# Fitting a helical minibinder to an acidic surface

An acidic protein surface poses an awkward chemical problem. Its carboxylates are comfortable in water, and a binder that covers them must make up for the water it displaces while also fitting the nonpolar patches between them. The target here, a DUF4375 domain-containing protein from Aliicoccus persicus, presented such a surface to a 93-residue minibinder.

Target sequence: MDKLLVKANATADDKWNRLVDALYSEESFDNVALNHLLTSLDFYNEVASGGFEGVLEAYEEQIDEDGINATKEAIAESLNYIDADRAAGIVSSTFPTLKNAMEKYDRALENRELTQVQEEGFVITFNNVMKKYRNLGEGYLHDKIVNFISENDQELFSIE

Starting binder: DKIDEILKERKIYKTKYKEFKEELKKEYQKYMEKIKDDDDISEEEIQRYIDEFHEKLRNIYESYKGDMSDSVETLYENVRDAFANEAKVIASN

Predicted structure:
Amino acid sequence: MDKLLVKANATADDKWNRLVDALYSEESFDNVALNHLLTSLDFYNEVASGGFEGVLEAYEEQIDEDGINATKEAIAESLNYIDADRAAGIVSSTFPTLKNAMEKYDRALENRELTQVQEEGFVITFNNVMKKYRNLGEGYLHDKIVNFISENDQELFSIE
Amino acid sequence: DKIDEILKERKIYKTKYKEFKEELKKEYQKYMEKIKDDDDISEEEIQRYIDEFHEKLRNIYESYKGDMSDSVETLYENVRDAFANEAKVIASN
């Protein structure tokens, strides 16, 4: 089972930063817990940087390959794995609607037929989902990630 | 008219945001591989790579931030901090 190498005196911040390093280095692991944690951290970062539109864009290749339903199930499974059930619920219940809204908006733009109703519908749809996410509370997913790291330390990390 | 403006803005946002993320990732991997692949690398060389990466990353961020929302700052800060911390961990070995 692959684990992330850390120093014996690694702090919680060191472990968080090592996980971000793993994401950006695109490391692969044979470790179920680690892979779910990395997917959840990636989702956390993408929502923070680009909102739900940014998330759909970040997963565009997977959505094209596997479809929106398989993609949302994979993300939600990982969020559930780290006990972020409320975030998983938002992903499970909303991603098909978000993808459909984006496709309709983009199609109307490409066909030069975008109406004010369509534009407002797109904005409202994405804002409503972001509001649901923010209503989970400041730091909801961050705290779930931190807690999972703490509770699963020996499964995730090994000492150099 | 208005549609052309919306198309332009959306194309710029999608293209620039994807380019920004790919450039950050590419530079991260490039510099981190230089550190990790050199068994004889000195602490001084590692600090030089940190400084070079941060300068490159800042230039990338500044070139994109005017075209995009404040949220790109969060991604920039996360990548900057993760690189420095991991490189310093390597240096302490």

Nothing was measured in a lab: the structures were predicted, and each effect was judged by the model's score for the interface.

The starting binder met the target mainly through its first and third helices. Each variant made a few swaps in the current lead, initially that starting design, and was compared with it. Below, target residues are marked as such, and all others belong to the binder.

## Helix 1 and its polar partners

The first variant, Asp4→Val/Gln29→Asn, scored far below the starting design. Asp4 had formed a salt bridge with target Arg112, while Gln29 had hydrogen-bonded to target Glu26 and the backbone of target Tyr24. Valine has no charge and asparagine has less reach, so either swap could have hurt, but the model found no reliable pose to inspect.

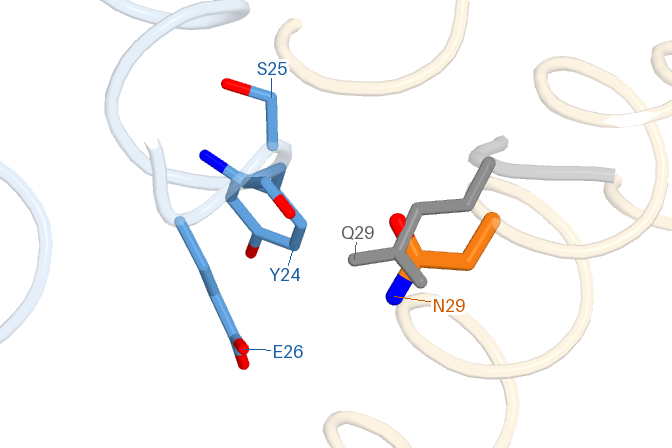
Gln29→Asn beside target Tyr24, Ser25 and Glu26, with the old side chain in gray, the new one in orange and target residues in blue. In every panel, a dashed line is a polar contact in that particular model; the text counts only contacts that most of the models share.

With Ile3→Lys/Tyr28→Arg/Glu86→Lys, predicted affinity decreased sharply. Ile3 had rested against target Arg112, and Tyr28 against target Tyr24 and Asp21, hydrogen-bonding to the latter. Glu86 had also sat by that aspartate. The new complex was too uncertain to read, but losing the ring or placing lysine near an arginine may have outweighed any improved charge pairing.

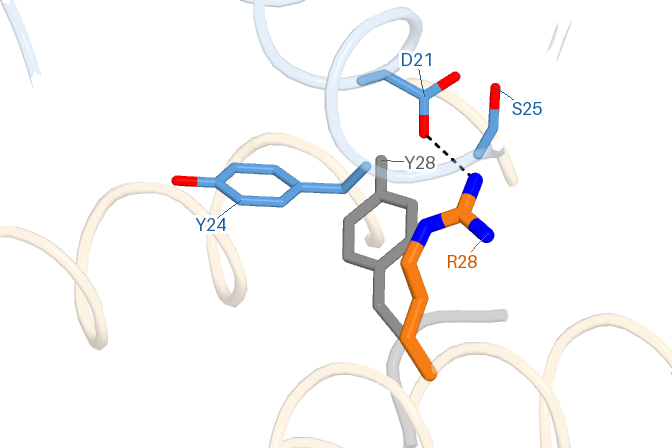
Tyr28→Arg near target Asp21, Tyr24 and Ser25.

Arg10→Gln/Val72→Ile was computed to be unfavorable. Arg10 had bridged target Glu53 and Asp106, whereas Val72 had only grazed target Ser49. Removing the charge seemed the likelier cause, though no dependable placement emerged.

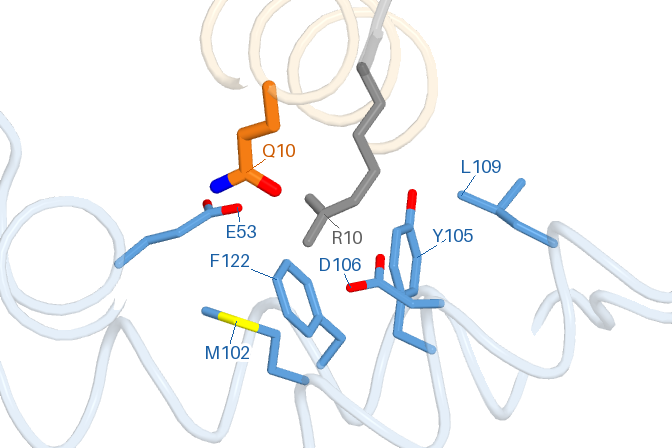
Arg10→Gln, overlaid on the earlier pose, near target Glu53, Tyr105 and Asp106.

## The contact face of helix 3

Asn78→Gln/Glu86→Lys scored far above the starting design and became the current lead. Asn78 had scarcely reached target Val20 and Asn45. The longer glutamine settled against both, and also hydrogen-bonded to target Trp16. Lys86 removed a negative charge from beside target Asp21, although it put a positive one near target Arg18. Better reach and less acid-to-acid repulsion were both plausible contributors.

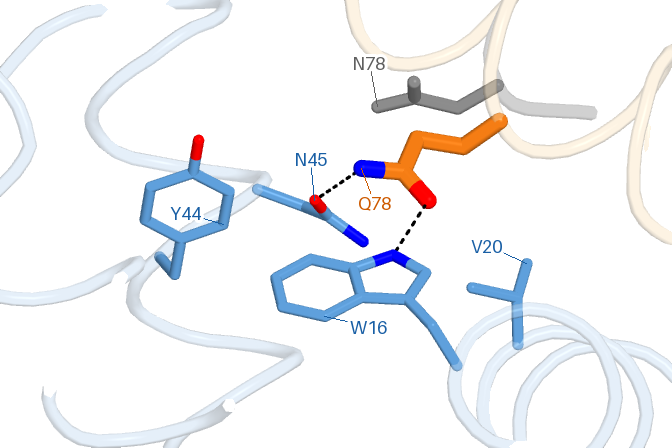
Asn78→Gln among target Trp16, Val20, Tyr44 and Asn45.

Predicted affinity increased with Ser71→Ala/Thr74→Val/Val79→Gly, and all three swaps were carried forward. Ala71 kept a backbone hydrogen bond with target Ser49, and Val74 offered target Ala48 a wholly nonpolar neighbor. Gly79 gave up most of its contact with target Tyr24, but Leu24 now leaned on that tyrosine and Leu75 gained a backbone hydrogen bond with it. Trimming the helix may have let it seat differently.

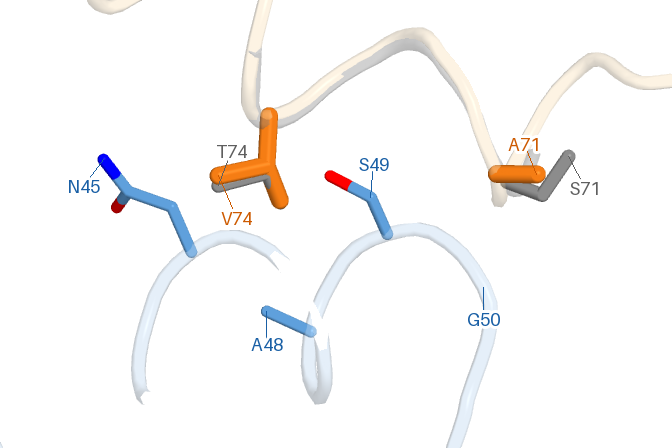
Thr74→Val and Ser71→Ala by target Asn45, Ala48 and Ser49.

Asp4→Glu/Val74→Pro/Leu75→Ala was inferior to the current lead by the score. Glu4 kept the charge but lost the salt bridge to target Arg112. Pro74 no longer covered target Ala48, and Ala75 gave up leucine's packing against target Ser49. Proline, which cannot donate a backbone hydrogen bond, may also have strained the helix.

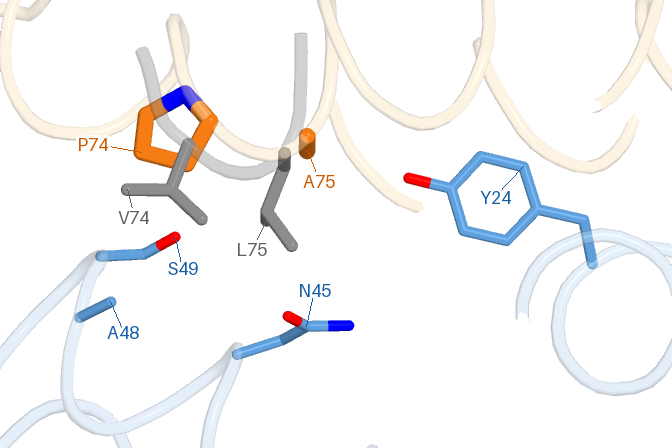
Leu75→Ala and Val74→Pro near target Tyr24, Ala48 and Ser49.

## The middle of the interface and the binder's tail

Lys14→Tyr/Tyr17→His/Asp81→Phe was expected to reduce affinity greatly. Tyr14 replaced a salt bridge to target Asp106 with a hydrogen bond to target Glu53. His17 bonded to target Ser49, whereas tyrosine had reached target Glu46. Phe81 only brushed target Asn17, as aspartate had, so its large ring found little to bury against. These modest rearrangements did not clearly explain so large a drop.

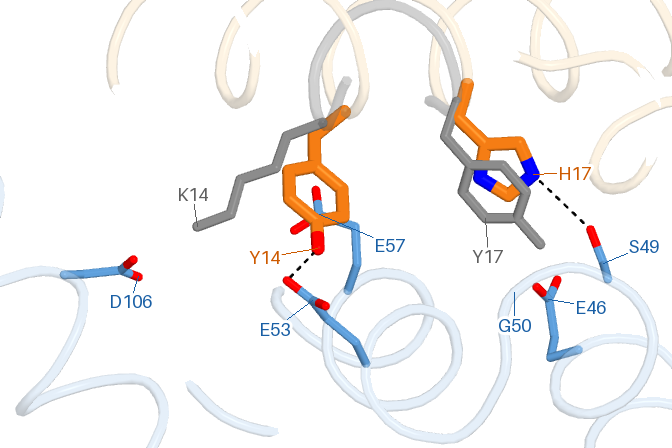
Lys14→Tyr and Tyr17→His with target Glu46, Ser49, Glu53 and Asp106.

Gln29→Val/Leu75→Phe/Ser92→Gly scored below the current lead. Phe75 spread across target Asn45, Glu46 and Ser49, a wider footprint than leucine's. However, Val29 could not make glutamine's hydrogen bonds, and both position 92 and Asn93 lost theirs to target Lys7. The polar losses may have outweighed the added packing.

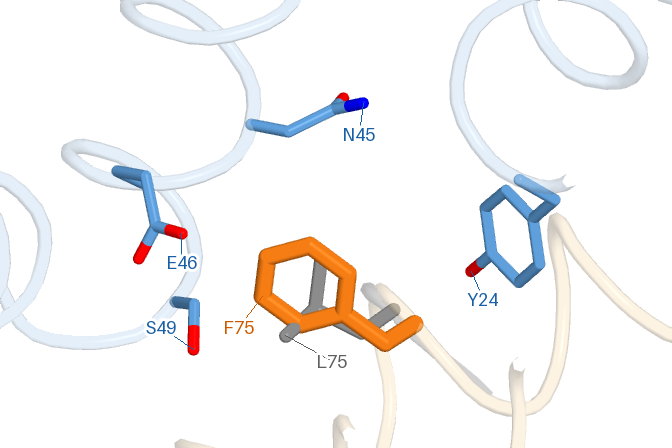
Leu75→Phe beside target Tyr24, Asn45, Glu46 and Ser49.

For Lys21→Val/Ala82→Pro/Asn93→Asp, the computed effect was strongly unfavorable. Lys21 had paired with target Glu46, Ala82 had nestled among target Asn17, Val20 and Asp21, and Asn93 had bonded to target Lys7 and Glu160. With no trustworthy pose, a lost salt bridge, a bent helix and a new repulsion all remained possible causes.

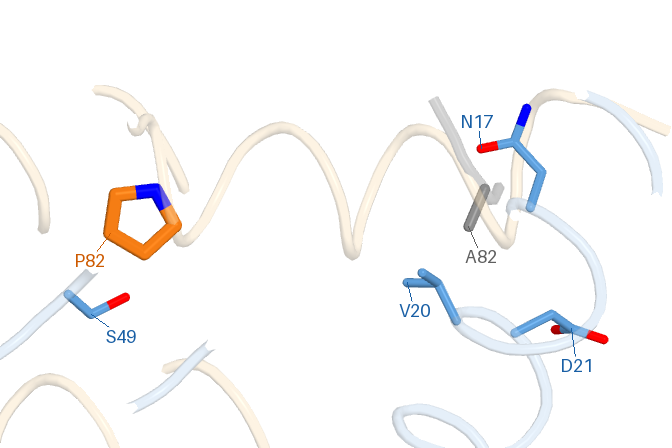
Ala82→Pro, overlaid on the earlier pose, near target Asn17, Val20 and Asp21.

Asp70→Thr/Asn85→Tyr/Lys86→Arg left predicted affinity essentially unchanged and was not kept. Position 70 stayed at the fringe of target Ser49. Tyr85 traded a hydrogen bond to target Asp14 for packing across target Asp14, Asn17 and Arg18. Arg86 gained a salt bridge to target Asp21 but remained near the positive target Arg18, so gains and costs may have cancelled.

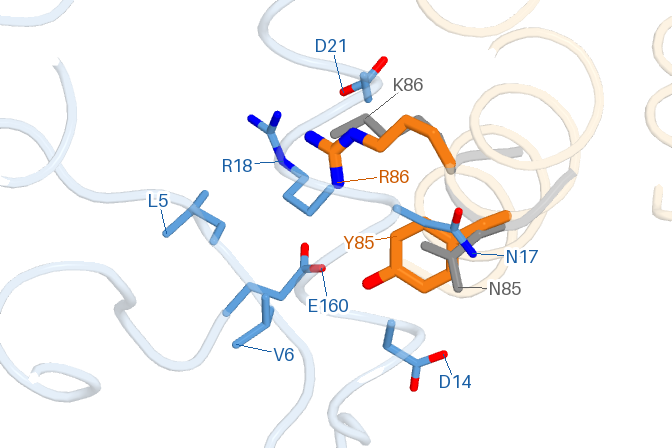
Asn85→Tyr and Lys86→Arg near target Asp14, Asn17, Arg18 and Asp21.

## The acidic patches facing helix 1

Arg10→Phe/Asp70→Asn brought a large decrease in predicted affinity. Phe10 found packing partners in target Glu53, Tyr105 and Phe122, but the salt bridges to target Glu53 and Asp106 were gone. Position 70 lost only a glancing contact with target Ser49. This suggested that a ring was a poor substitute for a positive charge between carboxylates.

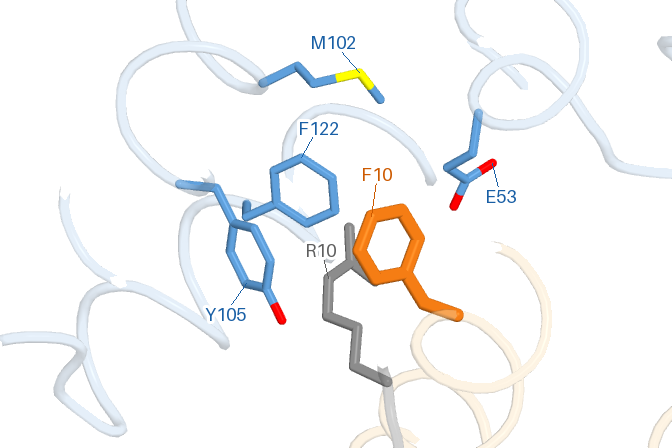
Arg10→Phe near target Glu53, Tyr105 and Phe122, with the old binder overlaid on the new pose.

Tyr17→Pro/Tyr28→Phe/Leu75→Met was far inferior by the score. Pro17 lost touch with the target, and Met75 only skimmed target Tyr24 and Ser49. Phe28, lacking a hydroxyl, could not hydrogen-bond to target Asp21. The unchanged Gln29 lost its hydrogen bonds too, hinting at a wider disturbance of helix 1 that new salt bridges elsewhere did not offset.

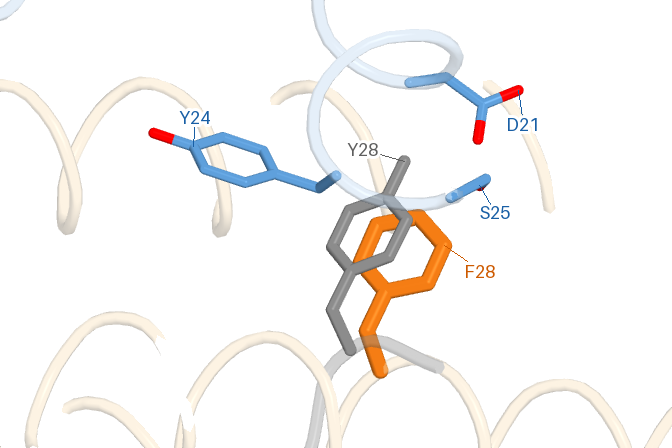
Tyr28→Phe next to target Asp21, Tyr24 and Ser25.

Asp1→Gln/Gln29→Tyr scored far below the current lead. Neither new residue held a steady contact, so the binder lost Asp1's salt bridge to target Arg112 and Gln29's bonds to target Tyr24 and Glu26. A rigid tyrosine probably could not reproduce the geometry of the flexible amide.

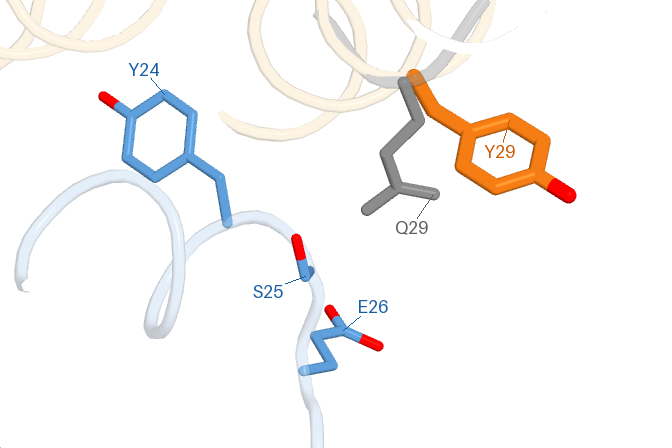
Gln29→Tyr by target Tyr24, Ser25 and Glu26.

Arg10→Glu/Tyr17→Leu/Gln29→Leu was expected to reduce affinity substantially. Glu10 put a negative charge near target Asp106, presumably turning attraction into repulsion. Leu17 had no stable partner, and Leu29 made only faint contact where glutamine had hydrogen-bonded.

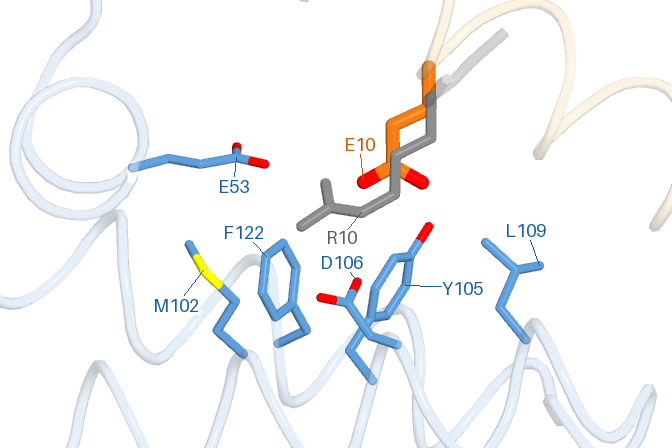
Arg10→Glu among target Glu53, Tyr105, Asp106 and Leu109.

## The central patch and its flanks

Tyr17→Met/Leu75→Phe/Lys86→Gln was expected to enhance affinity and became the current lead. Met17 gave up the hydrogen bond to target Glu46, while Phe75 covered that residue along with target Asn45 and Ser49. Neutral Gln86 stayed against target Asp21 without repelling target Arg18. Phe75 had made the same contacts in an earlier, lower-scoring variant, so the accompanying swaps evidently mattered. Lys14's salt bridge to target Asp106 also disappeared, suggesting that it was dispensable.

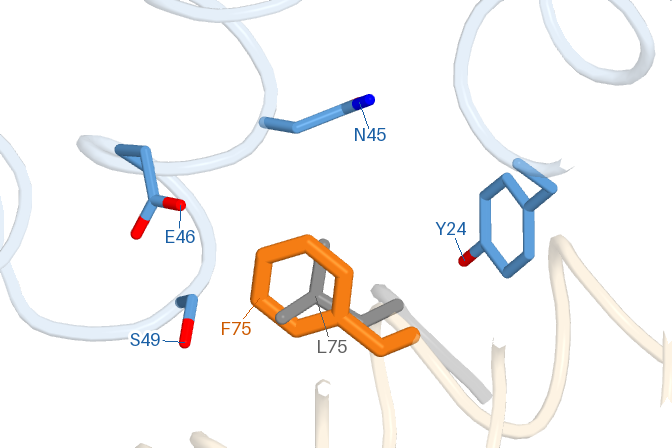
Leu75→Phe with target Tyr24, Asn45, Glu46 and Ser49.

Ile3→Leu/Gln29→Arg/Val89→Asp scored about level with the current lead, which stayed in place. Leu3 extended its contact from target Arg112 to target Leu109 and Leu114. Arg29 exchanged glutamine's hydrogen bonds for a salt bridge to target Glu26, perhaps a fair trade. Asp89 lay against target Lys7, as valine had, without forming a salt bridge.

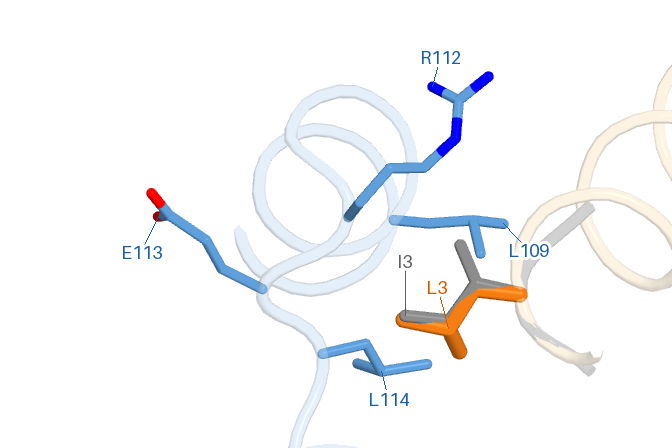
Ile3→Leu near target Leu109, Arg112 and Leu114.

Lys14→Ala/Gly79→Lys/Ala82→Arg was computed to be highly unfavorable. Lys14 had lain along target Glu57, while Gly79 and Ala82 had faced target Tyr24 and Val20, respectively. The model could not place this binder with confidence, but long, charged side chains may have crowded the approach of helix 3.

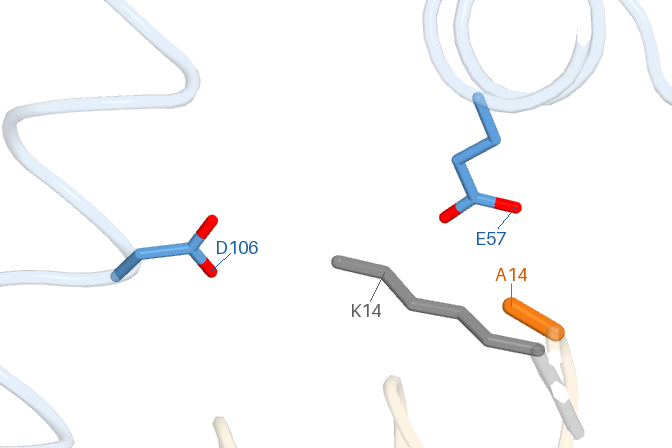
Lys14→Ala, overlaid on the earlier pose, near target Glu57 and Asp106.

With Asp1→Trp/Lys14→Asn/Gln29→Arg, predicted affinity decreased. Trp1 lost the salt bridge to target Arg112 and found no replacement. Asn14 hydrogen-bonded to target Glu57, and Arg29 engaged both target Glu26 and the backbone of target Tyr24. Since Arg29 had appeared in a neutral variant, suspicion fell more on the other two swaps.

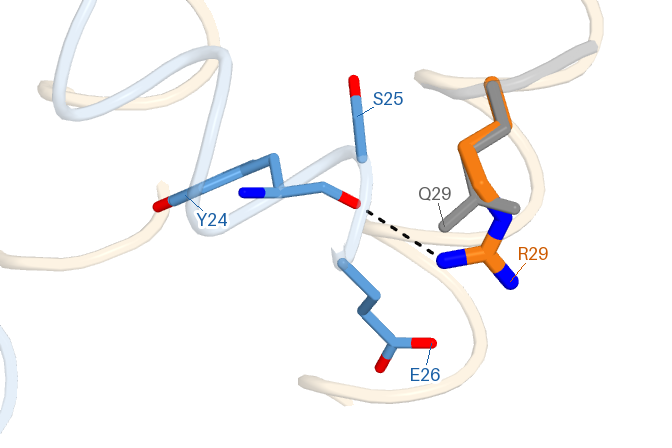
Gln29→Arg beside target Tyr24, Ser25 and Glu26.

## The whole interface

The best design came from the Tyr17→Met/Leu75→Phe/Lys86→Gln variant and scored far above the start, with a confidently predicted interface. Relative to the starting binder, it carried Tyr17→Met/Ser71→Ala/Thr74→Val/Leu75→Phe/Asn78→Gln/Val79→Gly/Glu86→Gln.

Final binder: DKIDEILKERKIYKTKMKEFKEELKKEYQKYMEKIKDDDDISEEEIQRYIDEFHEKLRNIYESYKGDMSDAVEVFYEQGRDAFANQAKVIASN

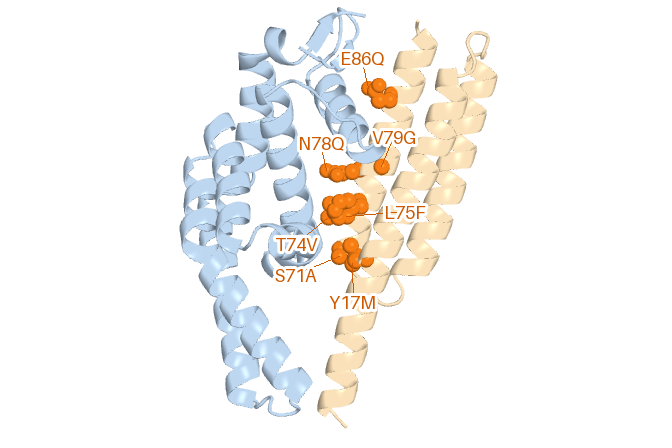
The final complex, with the target in pale blue, the binder in pale orange and side chains that differ from the start as orange spheres.

Because swaps always came in groups, preferences at single positions remained inferences. On helix 1, the predictions favored well-matched polar partners: Arg10 between target Glu53 and Asp106, Lys21 by target Glu46, Tyr28 by target Asp21, and Asp1 and Asp4 by target Arg112. Position 29 did best with a long, flexible hydrogen-bond donor near target Glu26, namely glutamine or possibly arginine.

On helix 3, they favored fit over added charge: nonpolar Val74 and Phe75 around target Ala48 and Ser49, Gln78 reaching target Val20 and Asn45, small residues at 71, 79 and 82, and neutral Gln86 near the opposite charges of target Arg18 and Asp21.

The predictions disfavored variants that put proline in a contact helix, removed the positive charge at 10, placed short, greasy or aromatic residues at 29, or added bulk at 79 and 82. Even on this acidic target, they favored positive charge mainly where it could reach a particular carboxylate.